# Side-chain swaps in a minibinder against an SRPBCC protein

The target is an SRPBCC domain-containing protein from Luedemannella.

Target sequence: MAEIILDFFYAHPEARVWRGLTDSAQVAQWLMENDVVPRPGHRFRLRPVGLPGLDGLLHADVVRVDVGRALEMIWTAADLHLGVVWRLHPVPGGTVVEVLVTGYLGPGGHTRREQLGGALRTAFADRLPAVLAGGRLPG

Starting binder sequence: MFFEFDASASPEGRRLFVEFAYELYELAREEIDRFMASFDPDSPEDYERLAPLYNELFEFKRQYRELARAL

Co-folded model of the target and the binder:
């Protein structure tokens, strides 16, 4: 079993960060091609092109949504089964996002965990801030 | 300023390390609060200072979590 726990700070309001995490077009910019809708029971696909540790089509299920606060998902493929959680907390100066990934990564899981953890860190630390800063906010 | 966990420490010593790690995490949070008391929301420099403070907080949080799990 693998576990990845990461924390990130964004100098943006919680509602703005929530949109970056749950709007399919924005998620495609910083993480991967996807059909996410933040609704419990929504089933969708993820297409992780160029993400180390994830190859090929993934199937995803939205398990729980606490709007503005949490998105809990299950990601599956033939050789992986992951619980995936984004949690948001308002903090002084912005929003903290906790990233929790736990589950089975198949054969070679230790290496795959390191690759996925690195890819997630790059996406959340480097790519998401650019999307949040470059996004056109409604007035 | 990380302290390395000594796995050979007594159970009492390990509990003290966990308490100390939590105190460091609390001090990092207090540093953010102190910075925010004079924070200028119109200053890009002040925003640039927040990320390092939060990164330090996250490192102490990670260390506390790892030490507490071993307890």
């Amino acid at each position: 079993m693998a576990e990845i726990i990461l924390d990130f700070f964004y100098a943006h309001p919680e509602a703005r960060v929530w949109r970056g995490l749950t709007d399919s077009a924005q998620v495609a910019q910083w993480l991967m091609e996807n059909d996410v809708v933040p609704r419990p029971g929504h089933r969708f696909r993820l297409r992780p092109v160029g993400l180390p540790g994830l190859d090929g089509l993934l199937h995803a299920d939205v398990v729980r949504v606490d709007v503005g606060r949490a998105l809990e998902m299950i990601w599956t493929a033939a050789d992986l089964h992951l619980g995936v959680v984004w949690r948001l907390h308002p903090v002084p100066g912005g929003t903290v996002v906790e990233v929790l990934v736990t589950g089975y990564l198949g054969p070679g899981g230790h290496t795959r965990r390191e690759q996925l953890g690195g890819a997630l860190r790059t996406a959340f630390a480097d790519r998401l801030p650019a999307v949040l800063a470059g996004g056109r906010l409604p007035g | 300023m990380f302290f390395e966990f000594d796995a050979s420490a007594s159970p009492e010593g390990r509990r003290l390390f966990v308490e100390f790690a939590y105190e460091l995490y609390e001090l990092a949070r207090e540093e953010i609060d102190r910075f925010m008391a004079s924070f200028d929301p119109d200053s890009p420099e002040d925003y640039e200072r927040l990320a390092p403070l939060y990164n330090e907080l996250f490192e102490f949080k990670r260390q506390y979590r790892e030490l507490a799990r071993a307890l």

All structures and binding outcomes here are predictions drawn from modeled interfaces, not measurements.

## Variant 1

Glu19Ala, Arg62Phe and Arg65His together made the binder a better predicted partner for the target. Position 62, in the binder's second helix, changed most. Its arginine had made no lasting contact, whereas phenylalanine lay against the target's Leu6 and Arg121. A neutral ring can cover both a leucine and the hydrocarbon stem of an arginine, which probably suited this patch. His65 kept its predecessor's contact with target Ile5, and position 19, in the first helix, stayed off the interface.

Elsewhere, binder Glu59 and Glu66 formed salt bridges with target Arg121 and Arg113, although Glu66 also came near the like-charged target Glu114. The binder lost Tyr47's contact with Ala11, Tyr54's hydrogen bond to the Pro92 backbone and Arg69's salt bridge with Glu3. No swap could take sole credit, and all three entered the working design.

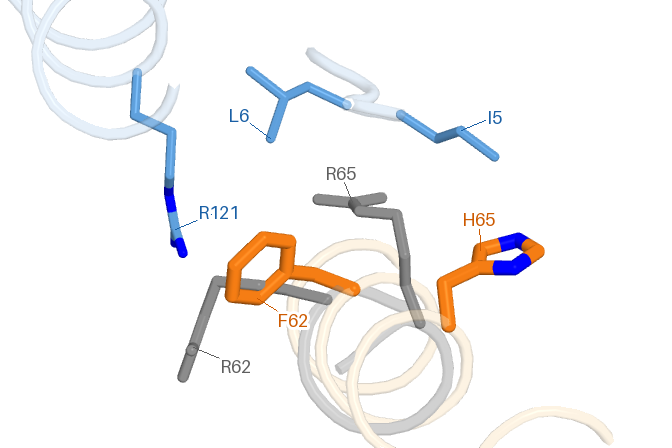
Arg65His and Arg62Phe near target Ile5, Leu6 and Arg121, with the old binder laid onto the new pose; old side chains are gray, new ones orange and target residues blue. Here and below, any dashes link polar atoms that lie close in one sampled model; the text counts only contacts that most of the models share.

## Variant 2

Modeling suggested that, with Tyr47His, Phe58Lys, Phe62Ile and Arg69Phe, the binder lost much of its affinity. No reliable binding arrangement emerged, so only the old contacts offered clues. Along the second helix, Tyr47 had touched target Gly93, Phe62 had covered Leu6 and Arg121, and Arg69 had rested against Arg113. Phe58 had spanned the target's strand residues Asp7, Phe8, Phe9 and Val96. Putting a charged lysine on that largely nonpolar surface was a plausible cause, though not an isolated one. The working design was unchanged.

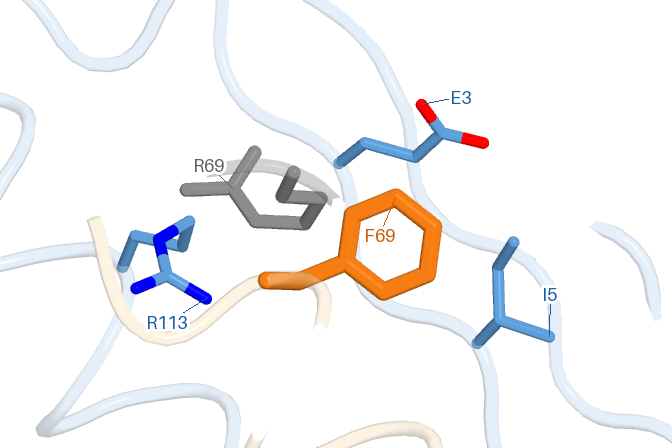
Arg69Phe with target Glu3, Ile5 and Arg113.

## Variant 3

The predicted interaction benefited from Arg69Tyr. Binder Arg69 had placed its positive charge beside that of target Arg113. Tyrosine kept the contact with Arg113 and also lay against target Glu3. The gain probably came from relieving the repulsion while offering a broad ring to both side chains. This swap joined the working design.

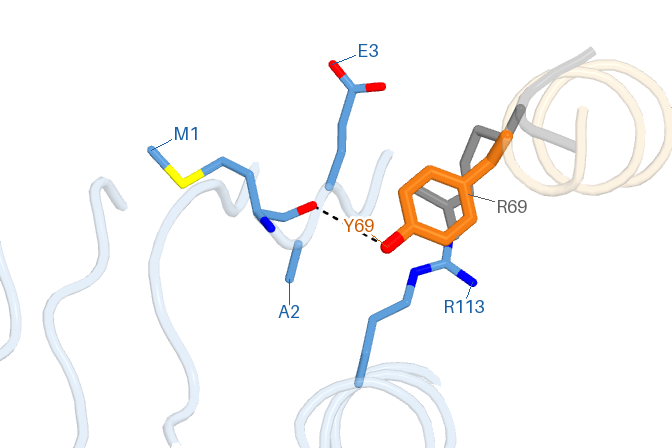
Arg69Tyr with target Met1, Ala2, Glu3 and Arg113.

## Variant 4

Leu50Arg, Glu59Val and Phe62Lys made predicted binding far worse, leaving no trustworthy model of the complex. Binder Leu50 had nestled against target Phe9 and Gly93, Glu59 had paired with Arg121, and Phe62 had covered Leu6 and Arg121. The swaps put charges at two nonpolar contacts and removed a salt bridge. Any of these could have contributed, and none was kept.

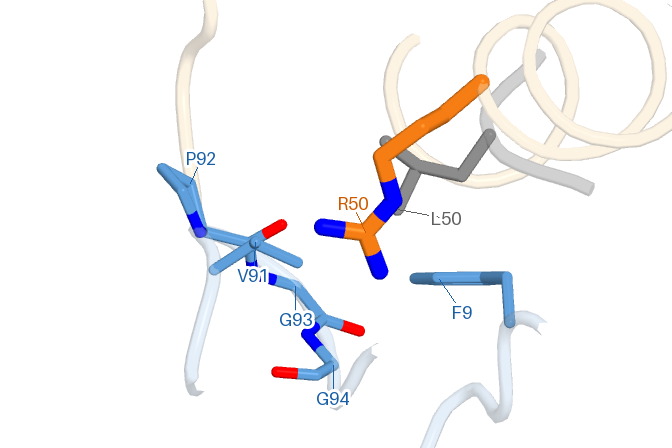
Leu50Arg near target Phe9, Val91, Pro92, Gly93 and Gly94, with the variant laid onto the earlier design's pose.

## Variant 5

With Ala51Gln and Phe62Ala, modeled affinity fell sharply. Gln51, in the second helix, only grazed target Phe9, as alanine had. Ala62 made no lasting contact where the ring had met Leu6 and Arg121. Binder Glu59 and Glu66 also lost their salt bridges, and Tyr69 left target Arg113.

Tyr47 regained target Ala11 and Tyr54 its hydrogen bond to the Pro92 backbone, a partial return to the starting contacts. This suggested that Phe62 helped hold the helix against the target's two arginines. The variant was set aside.

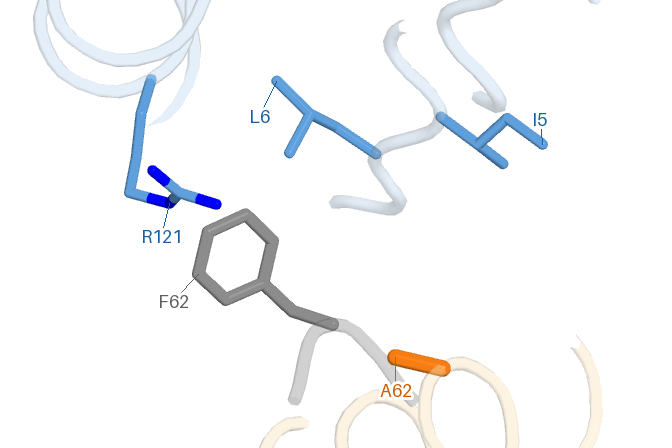
Phe62Ala with target Ile5, Leu6 and Arg121.

## Variant 6

The predicted interaction suffered badly under Phe58Arg, Phe62Tyr, His65Trp and Tyr69Trp, and the binder could not be placed with confidence. These positions line one face of the second helix and had met target Asp7 through Phe9 and Val96, Leu6 and Arg121, Ile5, and Glu3 and Arg113, respectively. Arginine at 58 may have been too polar, or the three enlarged rings may have crowded the interface. The working design stood.

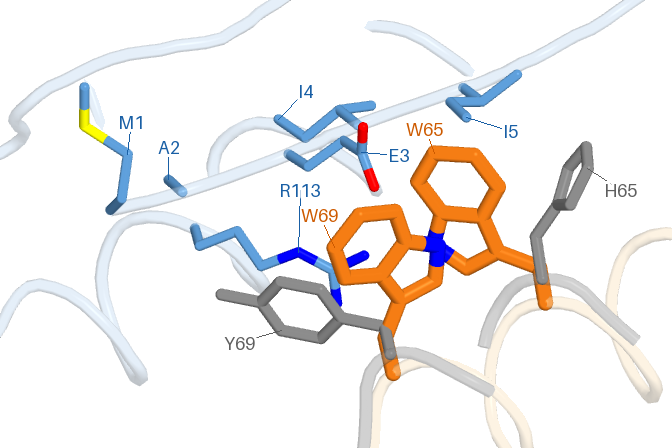
Tyr69Trp and His65Trp near target Met1 through Ile5 and Arg113, with the variant laid onto the earlier design's pose.

## Variant 7

Glu59Asp and Lys61Tyr made the binder a much poorer predicted partner, with no dependable bound structure. Both second-helix residues had formed salt bridges, Glu59 with target Arg121 and Lys61 with target Asp7. Aspartate keeps the charge but shortens the reach, while tyrosine gives up the charge and adds bulk. This pair alone could not show which mattered more, and it was dropped.

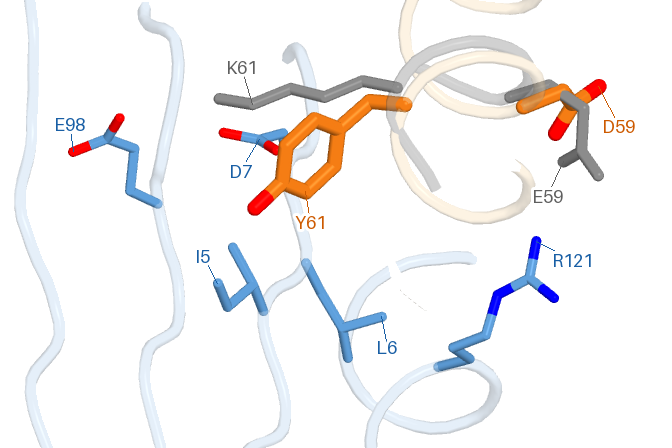
Lys61Tyr and Glu59Asp near target Ile5, Leu6, Asp7, Glu98 and Arg121, with the variant laid onto the earlier design's pose.

## Variant 8

Modeling indicated that Leu50Val and Ala51Tyr cost the binder much of its affinity, and its position became uncertain. Leu50 had reached target Phe9 and Gly93, while Ala51 had just brushed Phe9. Valine is shorter and less comfortable in a helix than leucine, and a tyrosine ring may not have fitted beside Phe9. Neither swap was retained.

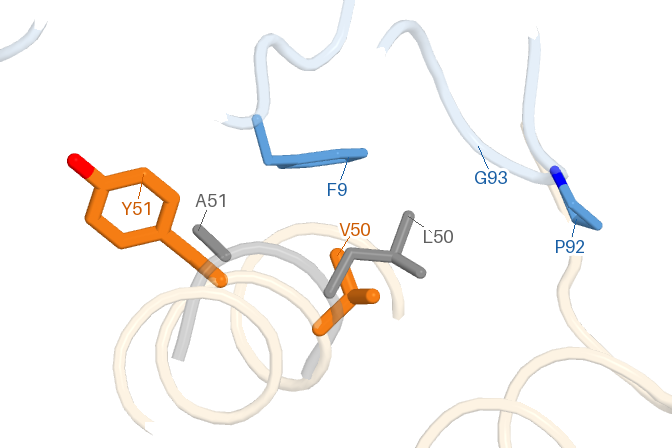
Leu50Val and Ala51Tyr with target Phe9, Pro92 and Gly93.

## Variant 9

For the Phe58Pro and Tyr69Met variant, the predicted interaction deteriorated greatly, and no convincing complex formed. Proline removed the ring that had covered target Asp7, Phe8, Phe9 and Val96, and it probably disturbed the second helix, since it cannot donate a backbone hydrogen bond. Methionine replaced the ring that had met target Glu3 and Arg113. The working design kept both aromatic residues.

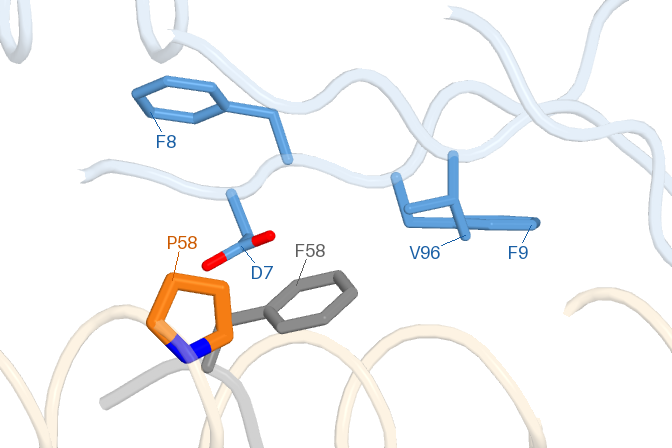
Phe58Pro near target Asp7, Phe8, Phe9 and Val96, with the variant laid onto the earlier design's pose.

## Variant 10

Phe39Glu alone made predicted binding far worse, with no reliable placement of the binder. Phe39, in a binder loop, had rested against Pro92 in a target loop. Aromatic rings sit well on proline, whereas glutamate offers little nonpolar surface and is costly to shield from water. The loop apparently mattered despite its small footprint, though Phe39 may also have supported the binder's own fold. Phenylalanine stayed.

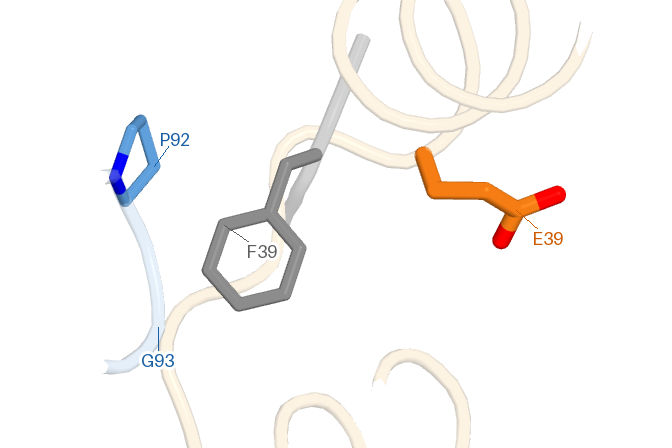
Phe39Glu with target Pro92 and Gly93.

## Variant 11

With Phe2Thr and Glu59Asp, the binder roughly retained its modeled affinity. Position 2, in the binder's opening loop, had no lasting target contact before or after. Asp59 failed to keep the salt bridge with target Arg121, presumably because it was too short. That bridge therefore seemed dispensable, which made Lys61Tyr the likelier source of the loss in variant 7. The working design stayed as it was.

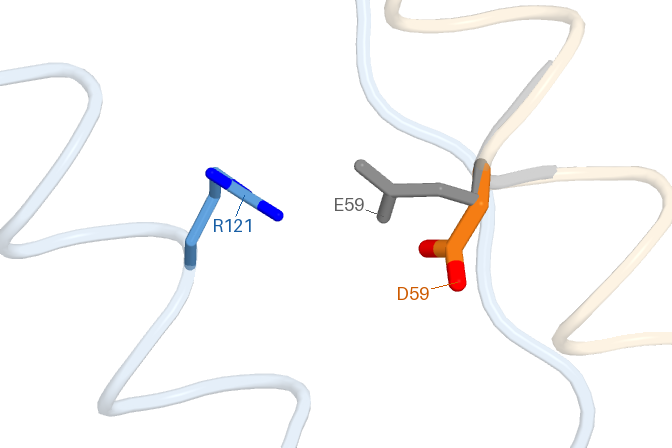
Glu59Asp with target Arg121.

## Variant 12

The predicted interaction was greatly weakened by Phe39Pro, Leu50Lys, Tyr54Phe and Phe58Tyr, which gave no credible complex. Binder Phe39 had met target Pro92, while Leu50, Tyr54 and Phe58 had surrounded target Phe9, with Tyr54 also reaching Val91 and Val96. The swaps at 54 and 58 only removed or added a hydroxyl, but they came with a lost ring at 39 and a new charge at 50, so their own effects remained unknown. All four were discarded.

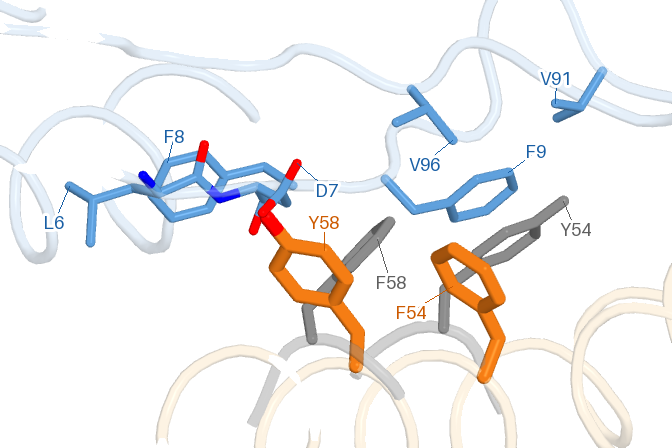
Phe58Tyr and Tyr54Phe near target Leu6 through Phe9, Val91 and Val96, with the variant laid onto the earlier design's pose.

## Variant 13

Phe62Gln left the binder with far weaker predicted binding. Glutamine only skimmed target Ile5 and Leu6, where phenylalanine had sat against Leu6 and Arg121, and binder Glu59 lost its salt bridge to Arg121. Since variant 11 had tolerated losing that bridge, the missing ring was the more likely explanation. This single swap isolated the value of Phe62, which remained in the working design.

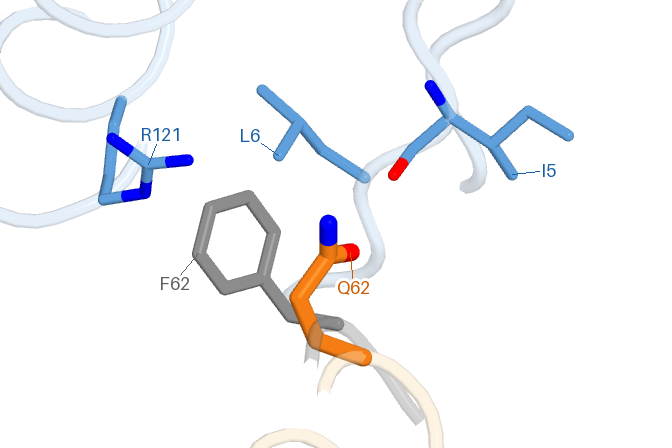
Phe62Gln with target Ile5, Leu6 and Arg121.

## Variant 14

Modeling suggested that the binder gained affinity with Phe17Val and Ala70Arg. Position 17, in the first helix, made no lasting target contact in either form. Ala70, at the end of the second helix, had made none either, but arginine reached a salt bridge with Glu114 in a target helix. It also approached the like-charged target Arg113. The new bridge plausibly outweighed that repulsion, although an indirect effect of Val17 could not be excluded. Both swaps were carried forward.

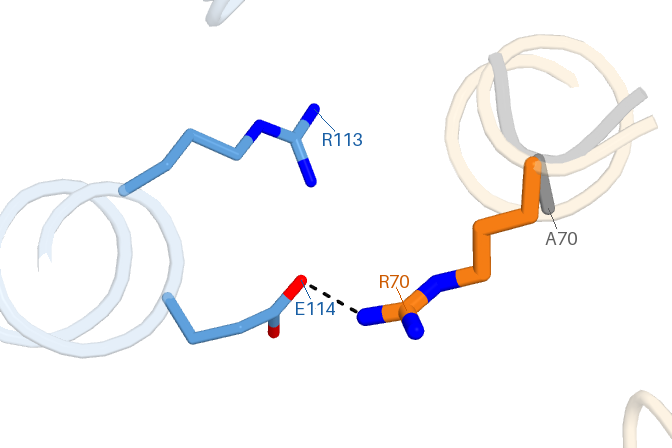
Ala70Arg with target Arg113 and Glu114.

## Variant 15

The predicted interaction improved with Phe3Leu, Met36Ile, Glu48Ala and Ala51Gln. Binder positions 3 and 48 stayed off the interface, and Ile36, in the first helix, kept methionine's contact with target Pro92. Gln51 touched target Phe9, as Ala51 did in the working design, and added a hydrogen bond to its backbone.

An amide is a good partner for the exposed backbone of a strand, so this bond may have helped, though the swap was not tested alone. Its presence here also pointed to Phe62Ala as the main problem in variant 5. All four swaps joined the working design.

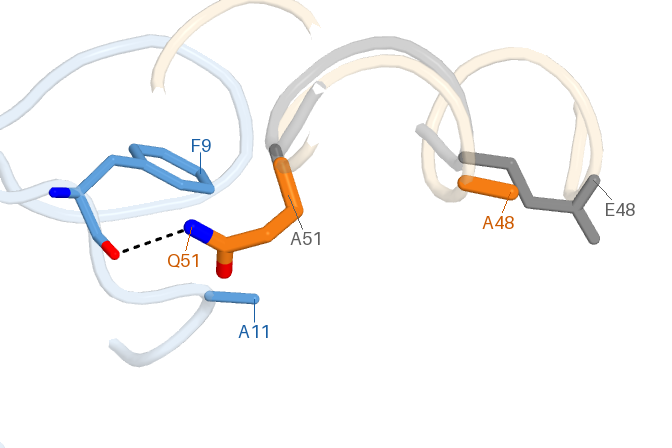
Ala51Gln and Glu48Ala with target Phe9 and Ala11.

## Variant 16

Gln51Trp, Lys61Tyr, Glu66Trp and Tyr69Asn made predicted binding much worse, and the bound arrangement was unresolved. Each replaced a residue with a polar link to the target: Gln51 to the Phe9 backbone, Lys61 to Asp7, Glu66 to Arg113, and Tyr69, by this stage, to the Met1 backbone. Trading three of these for bulky rings while shrinking the fourth probably disrupted both pairing and fit. None was kept.

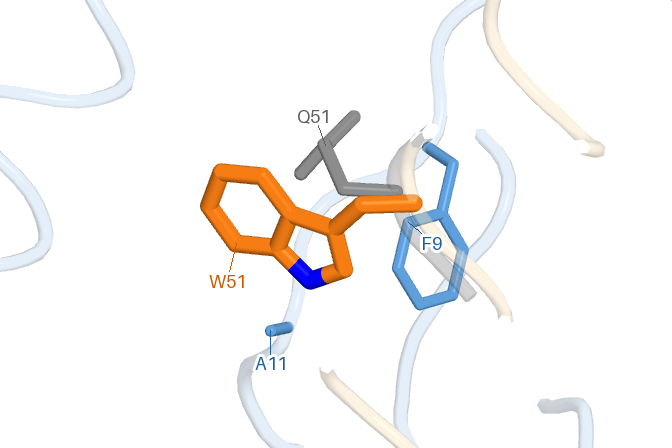
Gln51Trp near target Phe9 and Ala11, with the variant laid onto the earlier design's pose.

## Variant 17

With Phe39Met, Phe58Met, Phe62Met and Glu66Arg, modeled affinity dropped steeply, and no well-defined complex remained. Methionine is nonpolar but lacks the flat, rigid face that the binder's phenylalanines had presented to target Pro92, Phe9 and Leu6. Arg66 could have complemented target Glu114, but it gave up the bridge to Arg113 and risked repelling it. Either kind of change might explain the loss, and the working design stood.

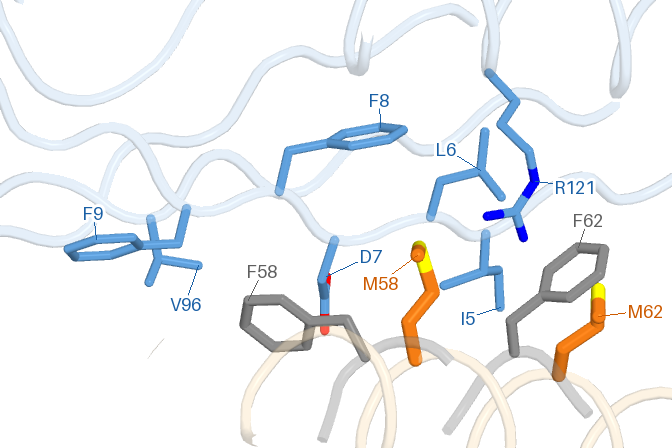
Phe58Met and Phe62Met with target Ile5 through Phe9, Val96 and Arg121.

## Variant 18

The predicted interaction was essentially unaffected by Ser10Thr. Neither residue made a lasting target contact from this binder loop, so the extra methyl group apparently had little to act on. The working design kept serine.

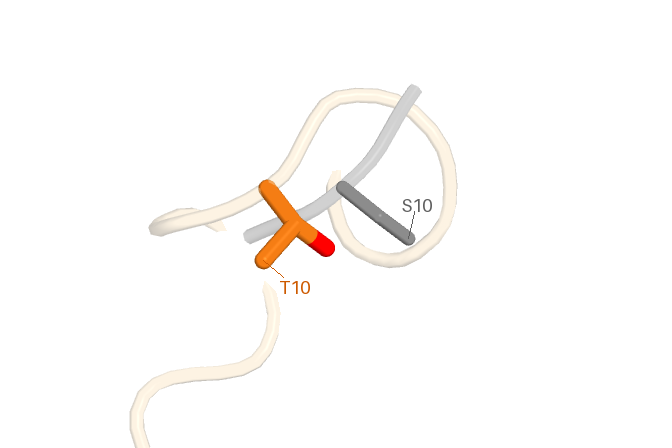
Ser10Thr, with no target residue close enough to be drawn.

## Variant 19

Gln51Lys, Phe58Leu and Tyr69Phe made the binder a far poorer predicted partner, without a dependable binding geometry. Lysine replaced the amide of the residue bonded to the target's Phe9 backbone. Leucine offered less surface to target Asp7, Phe8, Phe9 and Val96, and Phe69 lacked the hydroxyl available to bond with the Met1 backbone. The individual costs could not be separated, and the swaps were not adopted.

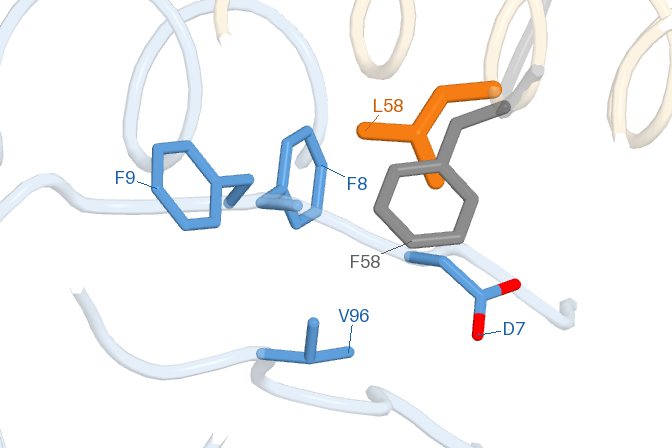
Phe58Leu near target Asp7, Phe8, Phe9 and Val96, with the variant laid onto the earlier design's pose.

## The final design

Variant 15 was the best overall, with a confidently modeled interface and far better predicted binding than the start. It carried Phe3Leu, Phe17Val, Glu19Ala, Met36Ile, Glu48Ala, Ala51Gln, Arg62Phe, Arg65His, Arg69Tyr and Ala70Arg.

Final binder sequence: MFLEFDASASPEGRRLVVAFAYELYELAREEIDRFIASFDPDSPEDYARLQPLYNELFEFKFQYHELAYRL

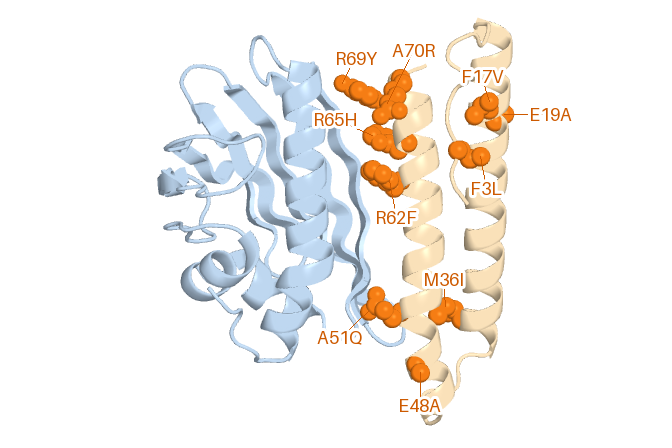
The whole final complex, with the target pale blue, the binder pale orange and the side chains that differ from the start as orange spheres.

## What this target wants from a binder

The predictions favored a helix laying nonpolar side chains along the target's strands. Binder Leu50, Tyr54 and Phe58 gathered around target Phe9, while Phe39 and Ile36 met Pro92. Single swaps gave the firmest support for aromatic residues at three positions: phenylalanine at 39, phenylalanine at 62 against Leu6 and Arg121, and tyrosine at 69 against Glu3 and Arg113. Every variant that replaced Leu50 or Phe58 fared far worse, although always with other swaps present.

Around this core, the models favored polar side chains long enough to reach their partners: Gln51 for the target's Phe9 backbone, Lys61 for Asp7, Glu66 for Arg113 and Arg70 for Glu114. Their individual contributions were less certain, and the bridge from Glu59 to Arg121 appeared optional.

The predictions argued against small or polar residues at binder position 62, a negative charge at 39, and a positive charge at 69 with no acidic partner. More tentatively, they disfavored charges at 50 and 58, proline within the binding helix, and bulky rings at 51 and 61.